# Reshaping a minibinder against phenylglyoxylate dehydrogenase subunit gamma

Our target was the gamma subunit of a bacterial NADH-dependent phenylglyoxylate dehydrogenase.

Target sequence: MLQLKLYGLGGQGVVTAAKVLASAIAIQEGRYAQAVPAYGHERRGAPVYADLIVDDEPILVKSFVYQPDYVLIFDLAVIEKGVNVTEGAHKNTCFVANSDKAPIEYPFSQGFGPVYYADATKIALEVLNIEIPNSAMLGAFAATGVVKIDSVCAALQEFFQGKAGDKNVEAARRCYTSIQRL

Starting binder: GRRRRKQLYVFYDYQKRDDGTRVARITPFWVDEDDGEMEPVAEFEIPLSDLDFEKLEEFIEELLEELEEEE

The predicted pose of the binder on its target:
């Protein structure tokens, strides 16, 4: 069983990313996934969260994520707003951050597992002409090996029709190949 | 009166029925922000062959509107 926590700000597609990721795991790979996005308070610029649980066995209970194995950070500004992105993290917790540079000055940079980063916002701007990093961040996450990049791309094509799907897939694949590790 | 602080969460569970059919089980919950108590609102099952994410989002938005109108 793997536990994932997604952090971002309103308007950055965290809720959509959670649902796409759960679909990639459950539909495209035939595994089991539970996604728990929060609804009704996604003001632009306010913190937004989503929890995911992934397993090879059926997930029989509904649960939030209290001890994440993976933490995805869609915008580091969430930390400036007072969110503790290391809450419940353990010595093996892997962080995947949207960052234009190595995130060495942040609390998650030491004392935990691997730290990956990519400039997902820049990729989204270049490919989609918008600064919404969600599809690119799913590509970055696929680079950790938890889910296959092809599964993420197939799920994105189901969520985004036509040319929009092609562009979101391109953003995910570009971020997947541009990932860096501390 | 004064309302408790509640946050709506929607659980998306991918399940397998005994006959092998894969489904998405969707359960909206109110979660009390003060004590974390969870109150289920409804539960729906959609075979994956019938799953349409756009229609699902429209349904969730309508459900939110109806729930916000309740006491």
């Amino acid at each position: 069983m793997l536990q994932l926590k997604l952090y971002g700000l309103g308007g950055q597609g965290v809720v959509t990313a959670a649902k796409v990721l759960a679909s990639a795991i459950a539909i495209q790979e035939g595994r089991y996934a539970q996604a728990v996005p929060a609804y009704g308070h996604e003001r632009r610029g306010a913190p937004v969260y989503a929890d995911l649980i992934v397993d090879d066995e059926p997930i029989l209970v509904k649960s939030f994520v209290y001890q994440p194995d993976y933490v995805l950070i869609f915008d580091l500004a969430v930390i400036e707003k007072g969110v503790n992105v290391t809450e419940g993290a353990h010595k093996n917790t892997c962080f995947v951050a949207n960052s234009d540079k190595a995130p060495i000055e942040y609390p998650f940079s030491q004392g935990f597992g691997p730290v990956y980063y990519a400039d997902a916002t820049k990729i989204a701007l270049e490919v989609l002409n918008i600064e919404i990093p969600n599809s690119a961040m799913l590509g970055a996450f696929a680079a950790t090996g938890v889910v296959k990049i092809d599964s993420v791309c197939a799920a994105l094509q189901e969520f985004f029709q036509g040319k929009a799907g092609d562009k979101n897939v391109e953003a995910a694949r570009r971020c997947y190949t541009s990932i860096q590790r501390l | 009166g004064r309302r408790r602080r509640k946050q709506l969460y929607v659980f998306y569970d991918y399940q397998k029925r005994d006959d092998g059919t894969r489904v998405a089980r969707i359960t909206p919950f109110w979660v009390d922000e003060d004590d974390g108590e969870m109150e289920p609102v409804a539960e729906f099952e959609i075979p994956l062959s019938d799953l349409d994410f756009e229609k699902l989002e429209e349904f969730i938005e309508e459900l939110l509107e109806e729930l916000e109108e309740e006491e």

Every structure and effect you will meet here was predicted by computer, and none was measured.

## Y14→W + F53→M + E57→D

What this variant did to predicted binding, relative to the starting design, was essentially nothing. On the binder's first strand, W14 kept the tyrosine's packing against target A22, A26 and I27 and its backbone hydrogen bond to A33. On the binder's helix, M53 still met target F159 and added K19, while D57 preserved the salt bridge to K19. The chemistry had changed little, and the starting binder remained the working design.

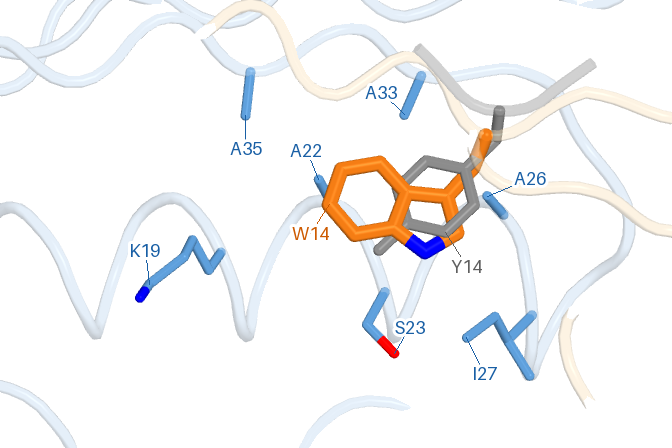
Y14→W near target A22, A26, I27 and A33, with the old side chain gray, the new one orange and target residues blue. The close-ups each come from a single predicted structure, whose polar contacts are dashed; the discussion ignores those that don't recur across predictions.

## Q7→H + Y9→I + E57→L

Once these swaps were made, the binder was predicted to grip more loosely, and it could not be placed reliably. Binder Q7 had hydrogen-bonded to target Y39 and H41, Y9 had lain against V36, A38 and F64, and E57 had paired with K19. Losing an aromatic ring or an acid could each have mattered, but we could not separate the effects.

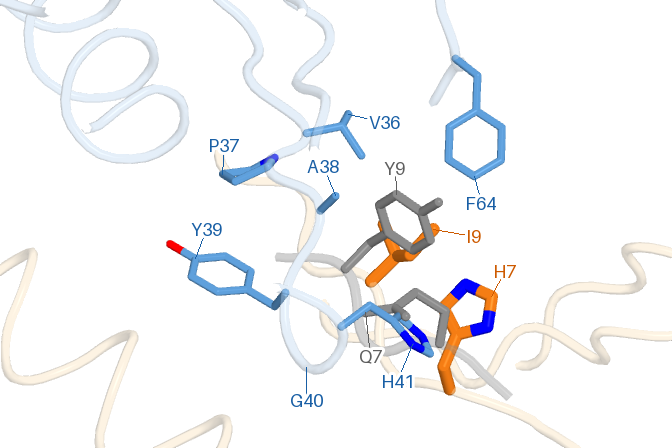
Y9→I and Q7→H near target V36, A38, Y39, H41 and F64.

## L8→I + D13→H + L64→W

These swaps in the binder were expected to lower affinity, and again the pose was uncertain. Binder L8 and the helix residue L64 had both rested on target Y39, while D13 had hydrogen-bonded to Q34 and formed a salt bridge with K62. Crowding around Y39 or the lost charge might have been responsible.

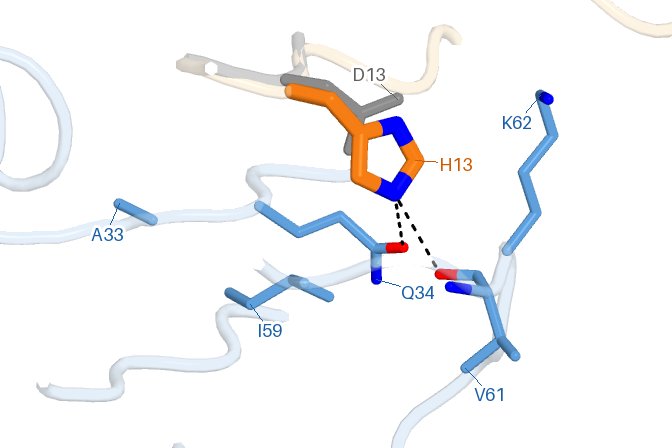
D13→H near target Q34, I59 and K62.

## Y14→K

For Y14→K, computed binding was far lower, with no dependable pose. Here we had a single swap to interpret. The binder's ring had covered target A22, A26 and I27, a nonpolar patch on a helix. Lysine probably suited it poorly, offering a flexible chain and a charge that prefers water.

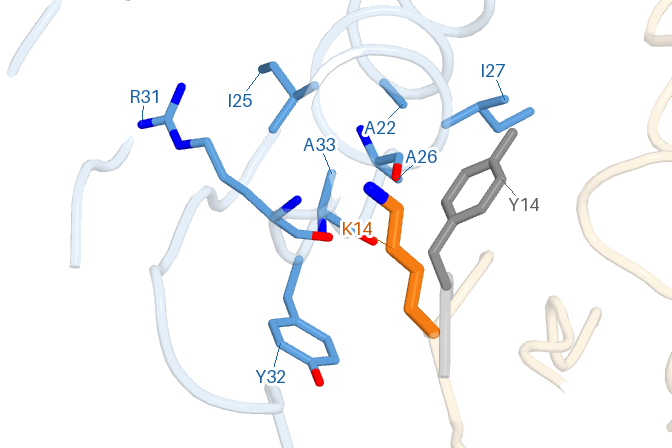
Y14→K laid onto the earlier design's pose, near target A22, A26 and I27.

## Y14→F

For this binder, Y14→F helped predicted binding, and the variant became the working design. Phenylalanine kept the backbone hydrogen bond to target A33, and its ring now lay against A22 and S23, having left A26 and I27. Only a hydroxyl had gone, which suggested that a purely nonpolar ring settled more comfortably against this helix.

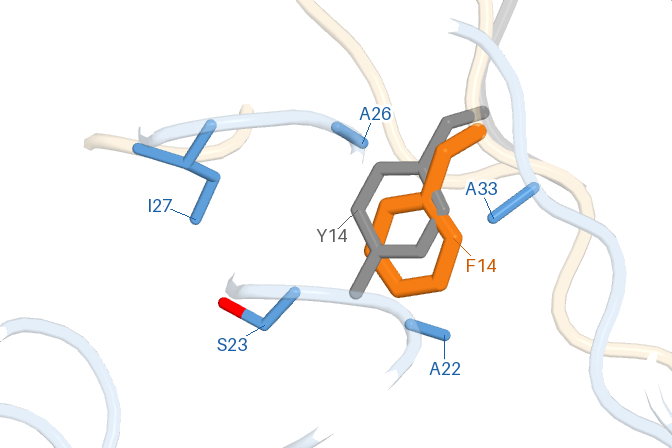
Y14→F near target A22, S23, A26, I27 and A33.

## R3→K

R3→K did essentially nothing to modelled binding, and was not kept. Neither side chain, in a loop at the binder's start, made lasting contact with the target, and both were positive. Elsewhere, binder L64 came away from target Y39 at no evident cost.

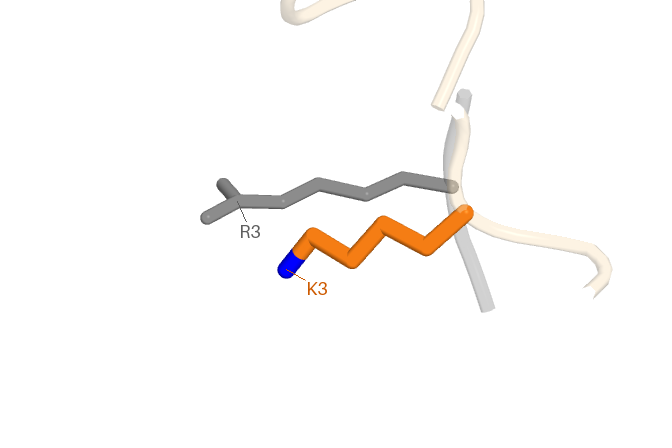
R3→K, with the old binder laid onto the new pose and no target residue close enough to draw.

## Y12→S + R22→L + F53→Q

With these swaps, the predicted grip was far looser, and no trustworthy pose emerged. Binder Y12 had packed against target K19 and P37 and hydrogen-bonded to Y39, a reach that serine lacks. Binder R22 had hydrogen-bonded to the backbone of target A26, which leucine's side chain cannot do, and F53 had leaned on F159. Removing two rings plausibly stripped away much of the packing, though no one swap could be blamed.

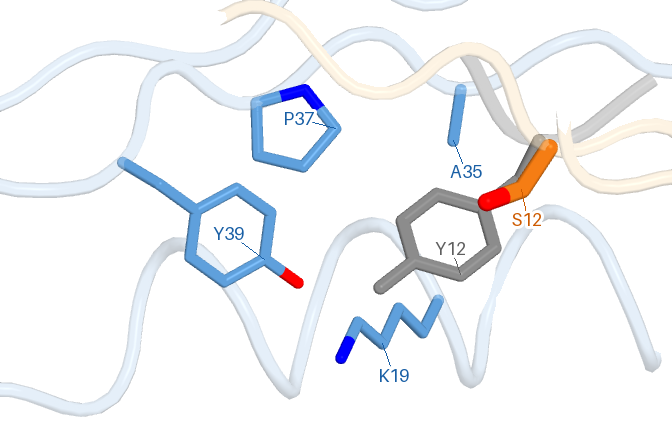
Y12→S near target K19, A35, P37 and Y39.

## Q15→K

Q15→K was expected to leave affinity intact. On the binder's first strand, glutamine had only grazed target I59 in the working design, and lysine only grazed I27. Either polar side chain seemed acceptable at this fringe, and the working design stood.

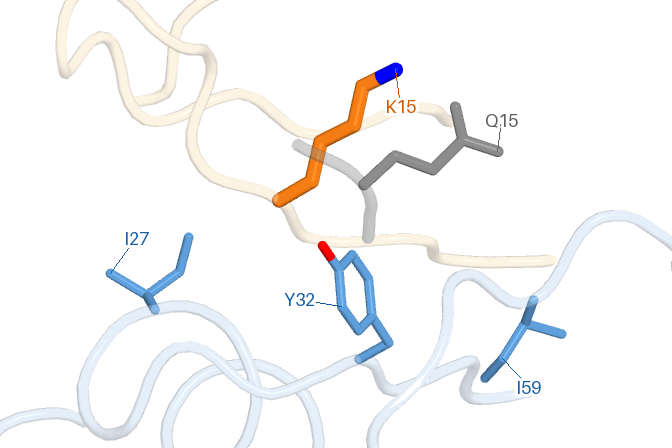
Q15→K near target I27, Y32 and I59.

## F53→Y

For F53→Y, predicted binding was steady, so phenylalanine stayed. Tyrosine on the binder's helix still packed against target F159 and also reached K19, as methionine had. That extra contact brought no clear benefit.

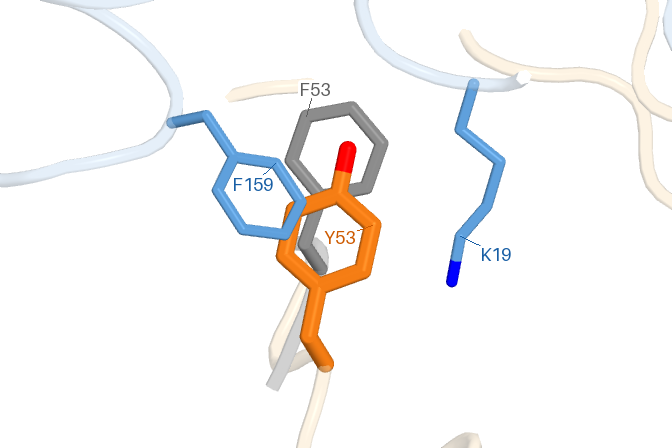
F53→Y near target K19 and F159.

## V10→A + Q15→K + F29→T

Together these swaps helped computed binding, and all three entered the working design. Binder V10 had made a backbone hydrogen bond to target P37 and packed on Y39, whereas alanine only brushed the stretch from A35 to P37. T29, on the second strand, gave up most of the phenylalanine's contact with target K62, and K15 remained peripheral.

Elsewhere, binder Q7 and L8 lost their hold on target Y39, while Y12 gained a hydrogen bond to K19, V31 met F64 and M38 met K62. These mixed changes did not readily explain the gain. Since Q15→K had been neutral alone, the two smaller side chains were the likelier contributors.

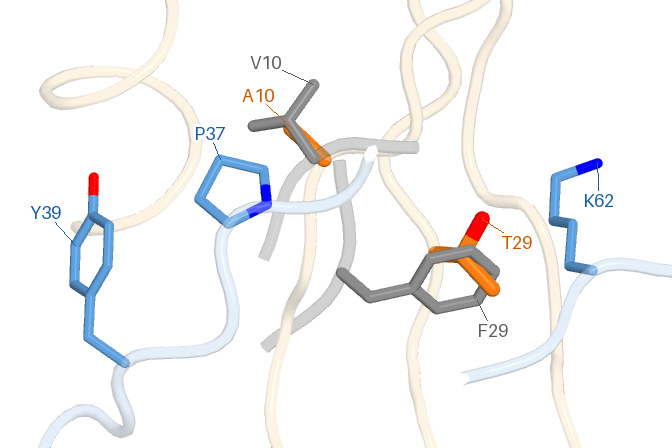
V10→A and F29→T near target P37, Y39 and K62.

## E57→F

What E57→F did to predicted binding was reduce it. The binder's helix traded its salt bridge with target K19 for a ring packed against K19 and F159. Binder Y12 also lost its hydrogen bond to K19, although D13 regained contact with Q34. With aspartate tolerated earlier and leucine part of a setback, this spot beside the lysine seemed to prefer an acid to a hydrophobic group.

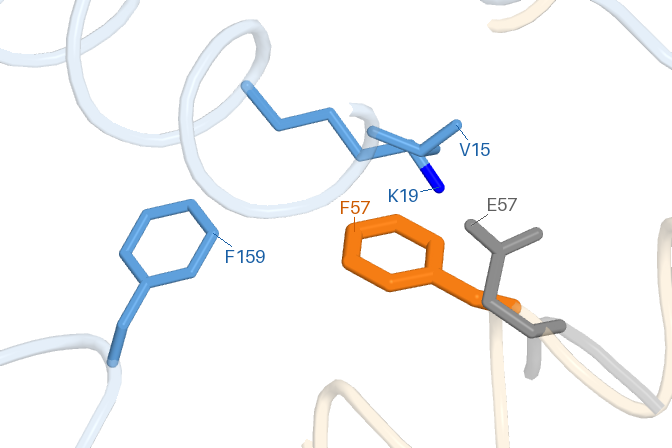
E57→F near target V15, K19 and F159.

## T27→S

Once T27→S was made, the binder was predicted to grip about as tightly as the working design, which kept its threonine. On the second strand, packing against target K62 gave way to a hydrogen bond with it, apparently an even trade.

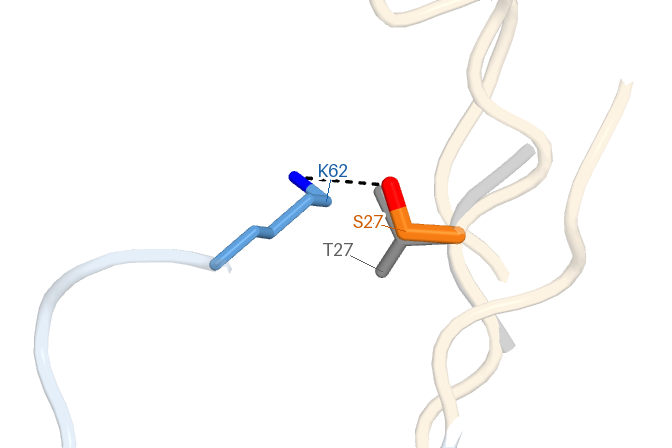
T27→S beside target K62.

## D13→Q + F53→W + E61→Q

These swaps were expected to raise affinity, and they were carried forward. Binder D13 had by then only skimmed target A33 and Q34. The longer glutamine packed against Q34 and hydrogen-bonded to both Q34 and the backbone of I59. W53 spanned target K19 and F159, and Q61, unlike the glutamate before it, just reached target R43.

Binder Q7 and L8 also recovered their hold on target Y39. Notice, though, that binder Y12 lost its hydrogen bond to K19 and E57 lost its salt bridge, so that bridge was evidently dispensable here. Glutamine's reach offered an attractive explanation, but the credit belonged to the group.

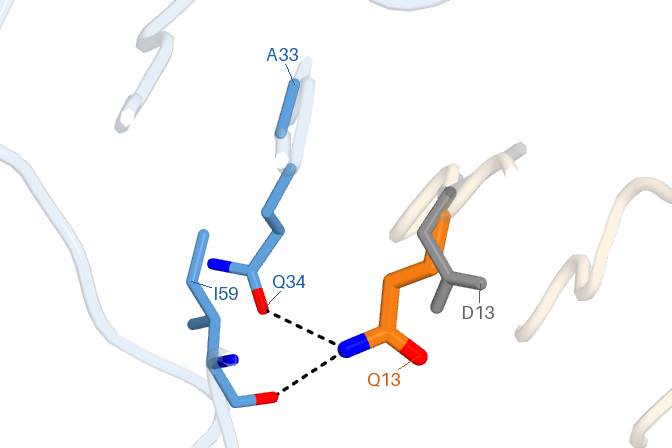
D13→Q near target A33, Q34 and I59.

## E43→R

For E43→R, predicted binding was higher, and the variant became the working design. The glutamate, in a binder loop, had been making only marginal contact with target K62. Arginine put a positive charge near that positive lysine, which would ordinarily be unfavorable, and binder Q13 lost its hydrogen bond to target Q34. The contacts did not explain this result.

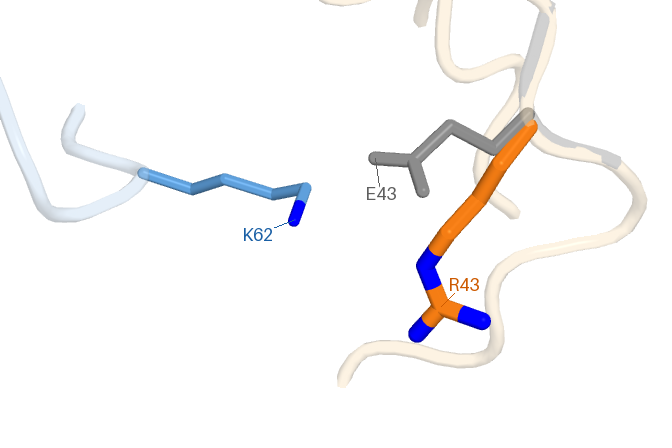
E43→R beside target K62.

## I60→L

For this binder, I60→L was neutral in the predictions and was not adopted. Both side chains packed from the helix onto target Y39, so their different branching seemed unimportant. Binder Q13 recovered its hydrogen bond to target Q34 without a clear gain.

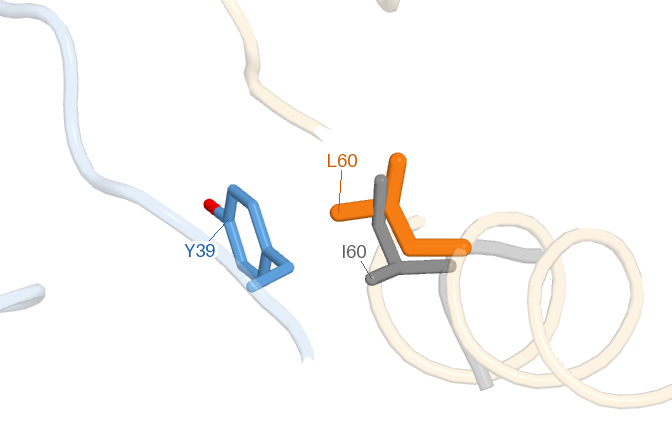
I60→L beside target Y39.

## A10→M + F14→Y + L48→F

This variant sharply reduced modelled binding. In the working design, binder A10 had established a backbone hydrogen bond to target P37 and packing on Y39, and methionine lost both. Binder F14 had been lying against target K19, A22, S23, I27 and F159. Tyrosine kept only A22 and S23 of these, though it made the backbone bond to A33. In a binder loop, position 48 moved from target E158 to I27.

Binder Y9 also lost target Y49, and new contacts from Q13 to Q34 and K15 to Y32 did not compensate. Added bulk may have unseated the first strand. That would fit the earlier gains with alanine and phenylalanine, but no swap was isolated here.

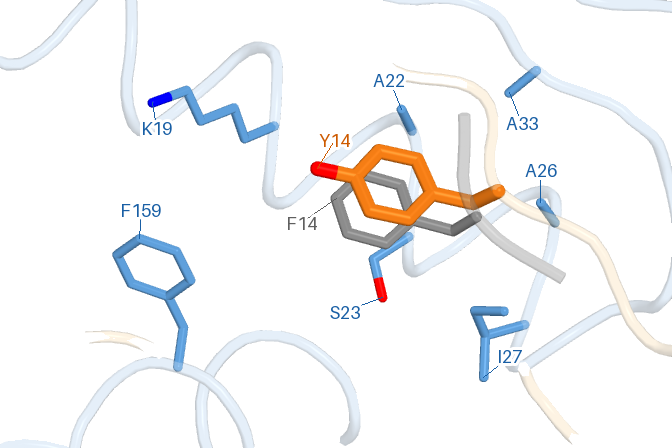
F14→Y near target K19, A22, S23, I27, A33 and F159.

## L51→I

With L51→I, the predicted grip was about the same, and leucine stayed. This binder loop position had no persistent contact with the target before or after.

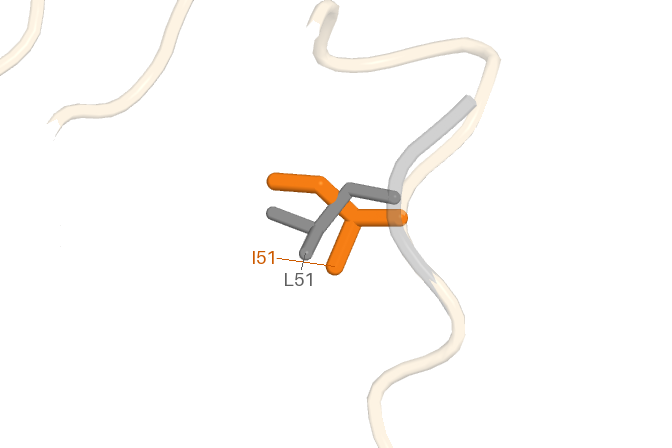
L51→I, with no target residue close enough to draw.

## T21→I

T21→I was expected to leave affinity intact, and it was not kept. Neither side chain on the binder's second strand engaged the target, so the added hydrophobic surface presumably had nothing there to cover.

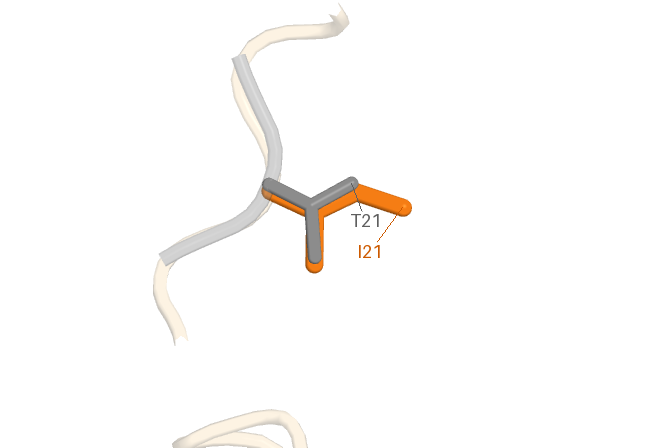
T21→I, with no target residue near enough to be shown.

## The resulting binder and what the target wants

The best design carried V10→A + D13→Q + Y14→F + Q15→K + F29→T + E43→R + F53→W + E61→Q. It was predicted to bind far better than the starting binder, with a confidently modelled interface.

Final binder: GRRRRKQLYAFYQFKKRDDGTRVARITPTWVDEDDGEMEPVARFEIPLSDLDWEKLEEFIQELLEELEEEE

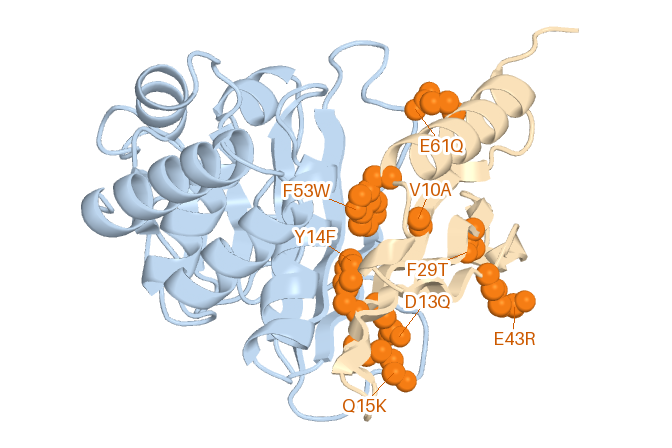
The final complex, with the target pale blue, the binder pale orange and side chains that differ from the start as orange spheres.

So what did the predictions favor? Above all, they favored a binder strand running along the target's own, with backbone hydrogen bonds from binder L8, A10 and Y12 to target Y39, P37 and A35. Aromatic side chains lined it: Y9 against target V36, A38, Y49 and F64, F11 against Q34, V36, K62 and F64, and Y12 against K19 and P37. Those roles rested mainly on the structures, since none of the three was swapped alone.

The firmest preference was at binder position 14, where a nonpolar ring suited the target helix around A22 and I27, and phenylalanine outdid tyrosine. A small residue at 10 and glutamine at 13 were supported only in combination. On the binder's helix, position 53 accepted aromatics or methionine against target F159, and 60 accepted either isoleucine or leucine against Y39. Near target K62, either threonine or serine served at binder 27, and arginine at 43 was favored for reasons that remained unclear.

The predictions argued against lysine at binder 14 and a hydrophobic replacement for the acid at 57. More tentatively, they discouraged extra bulk at 10 and giving up the rings at 9 and 12.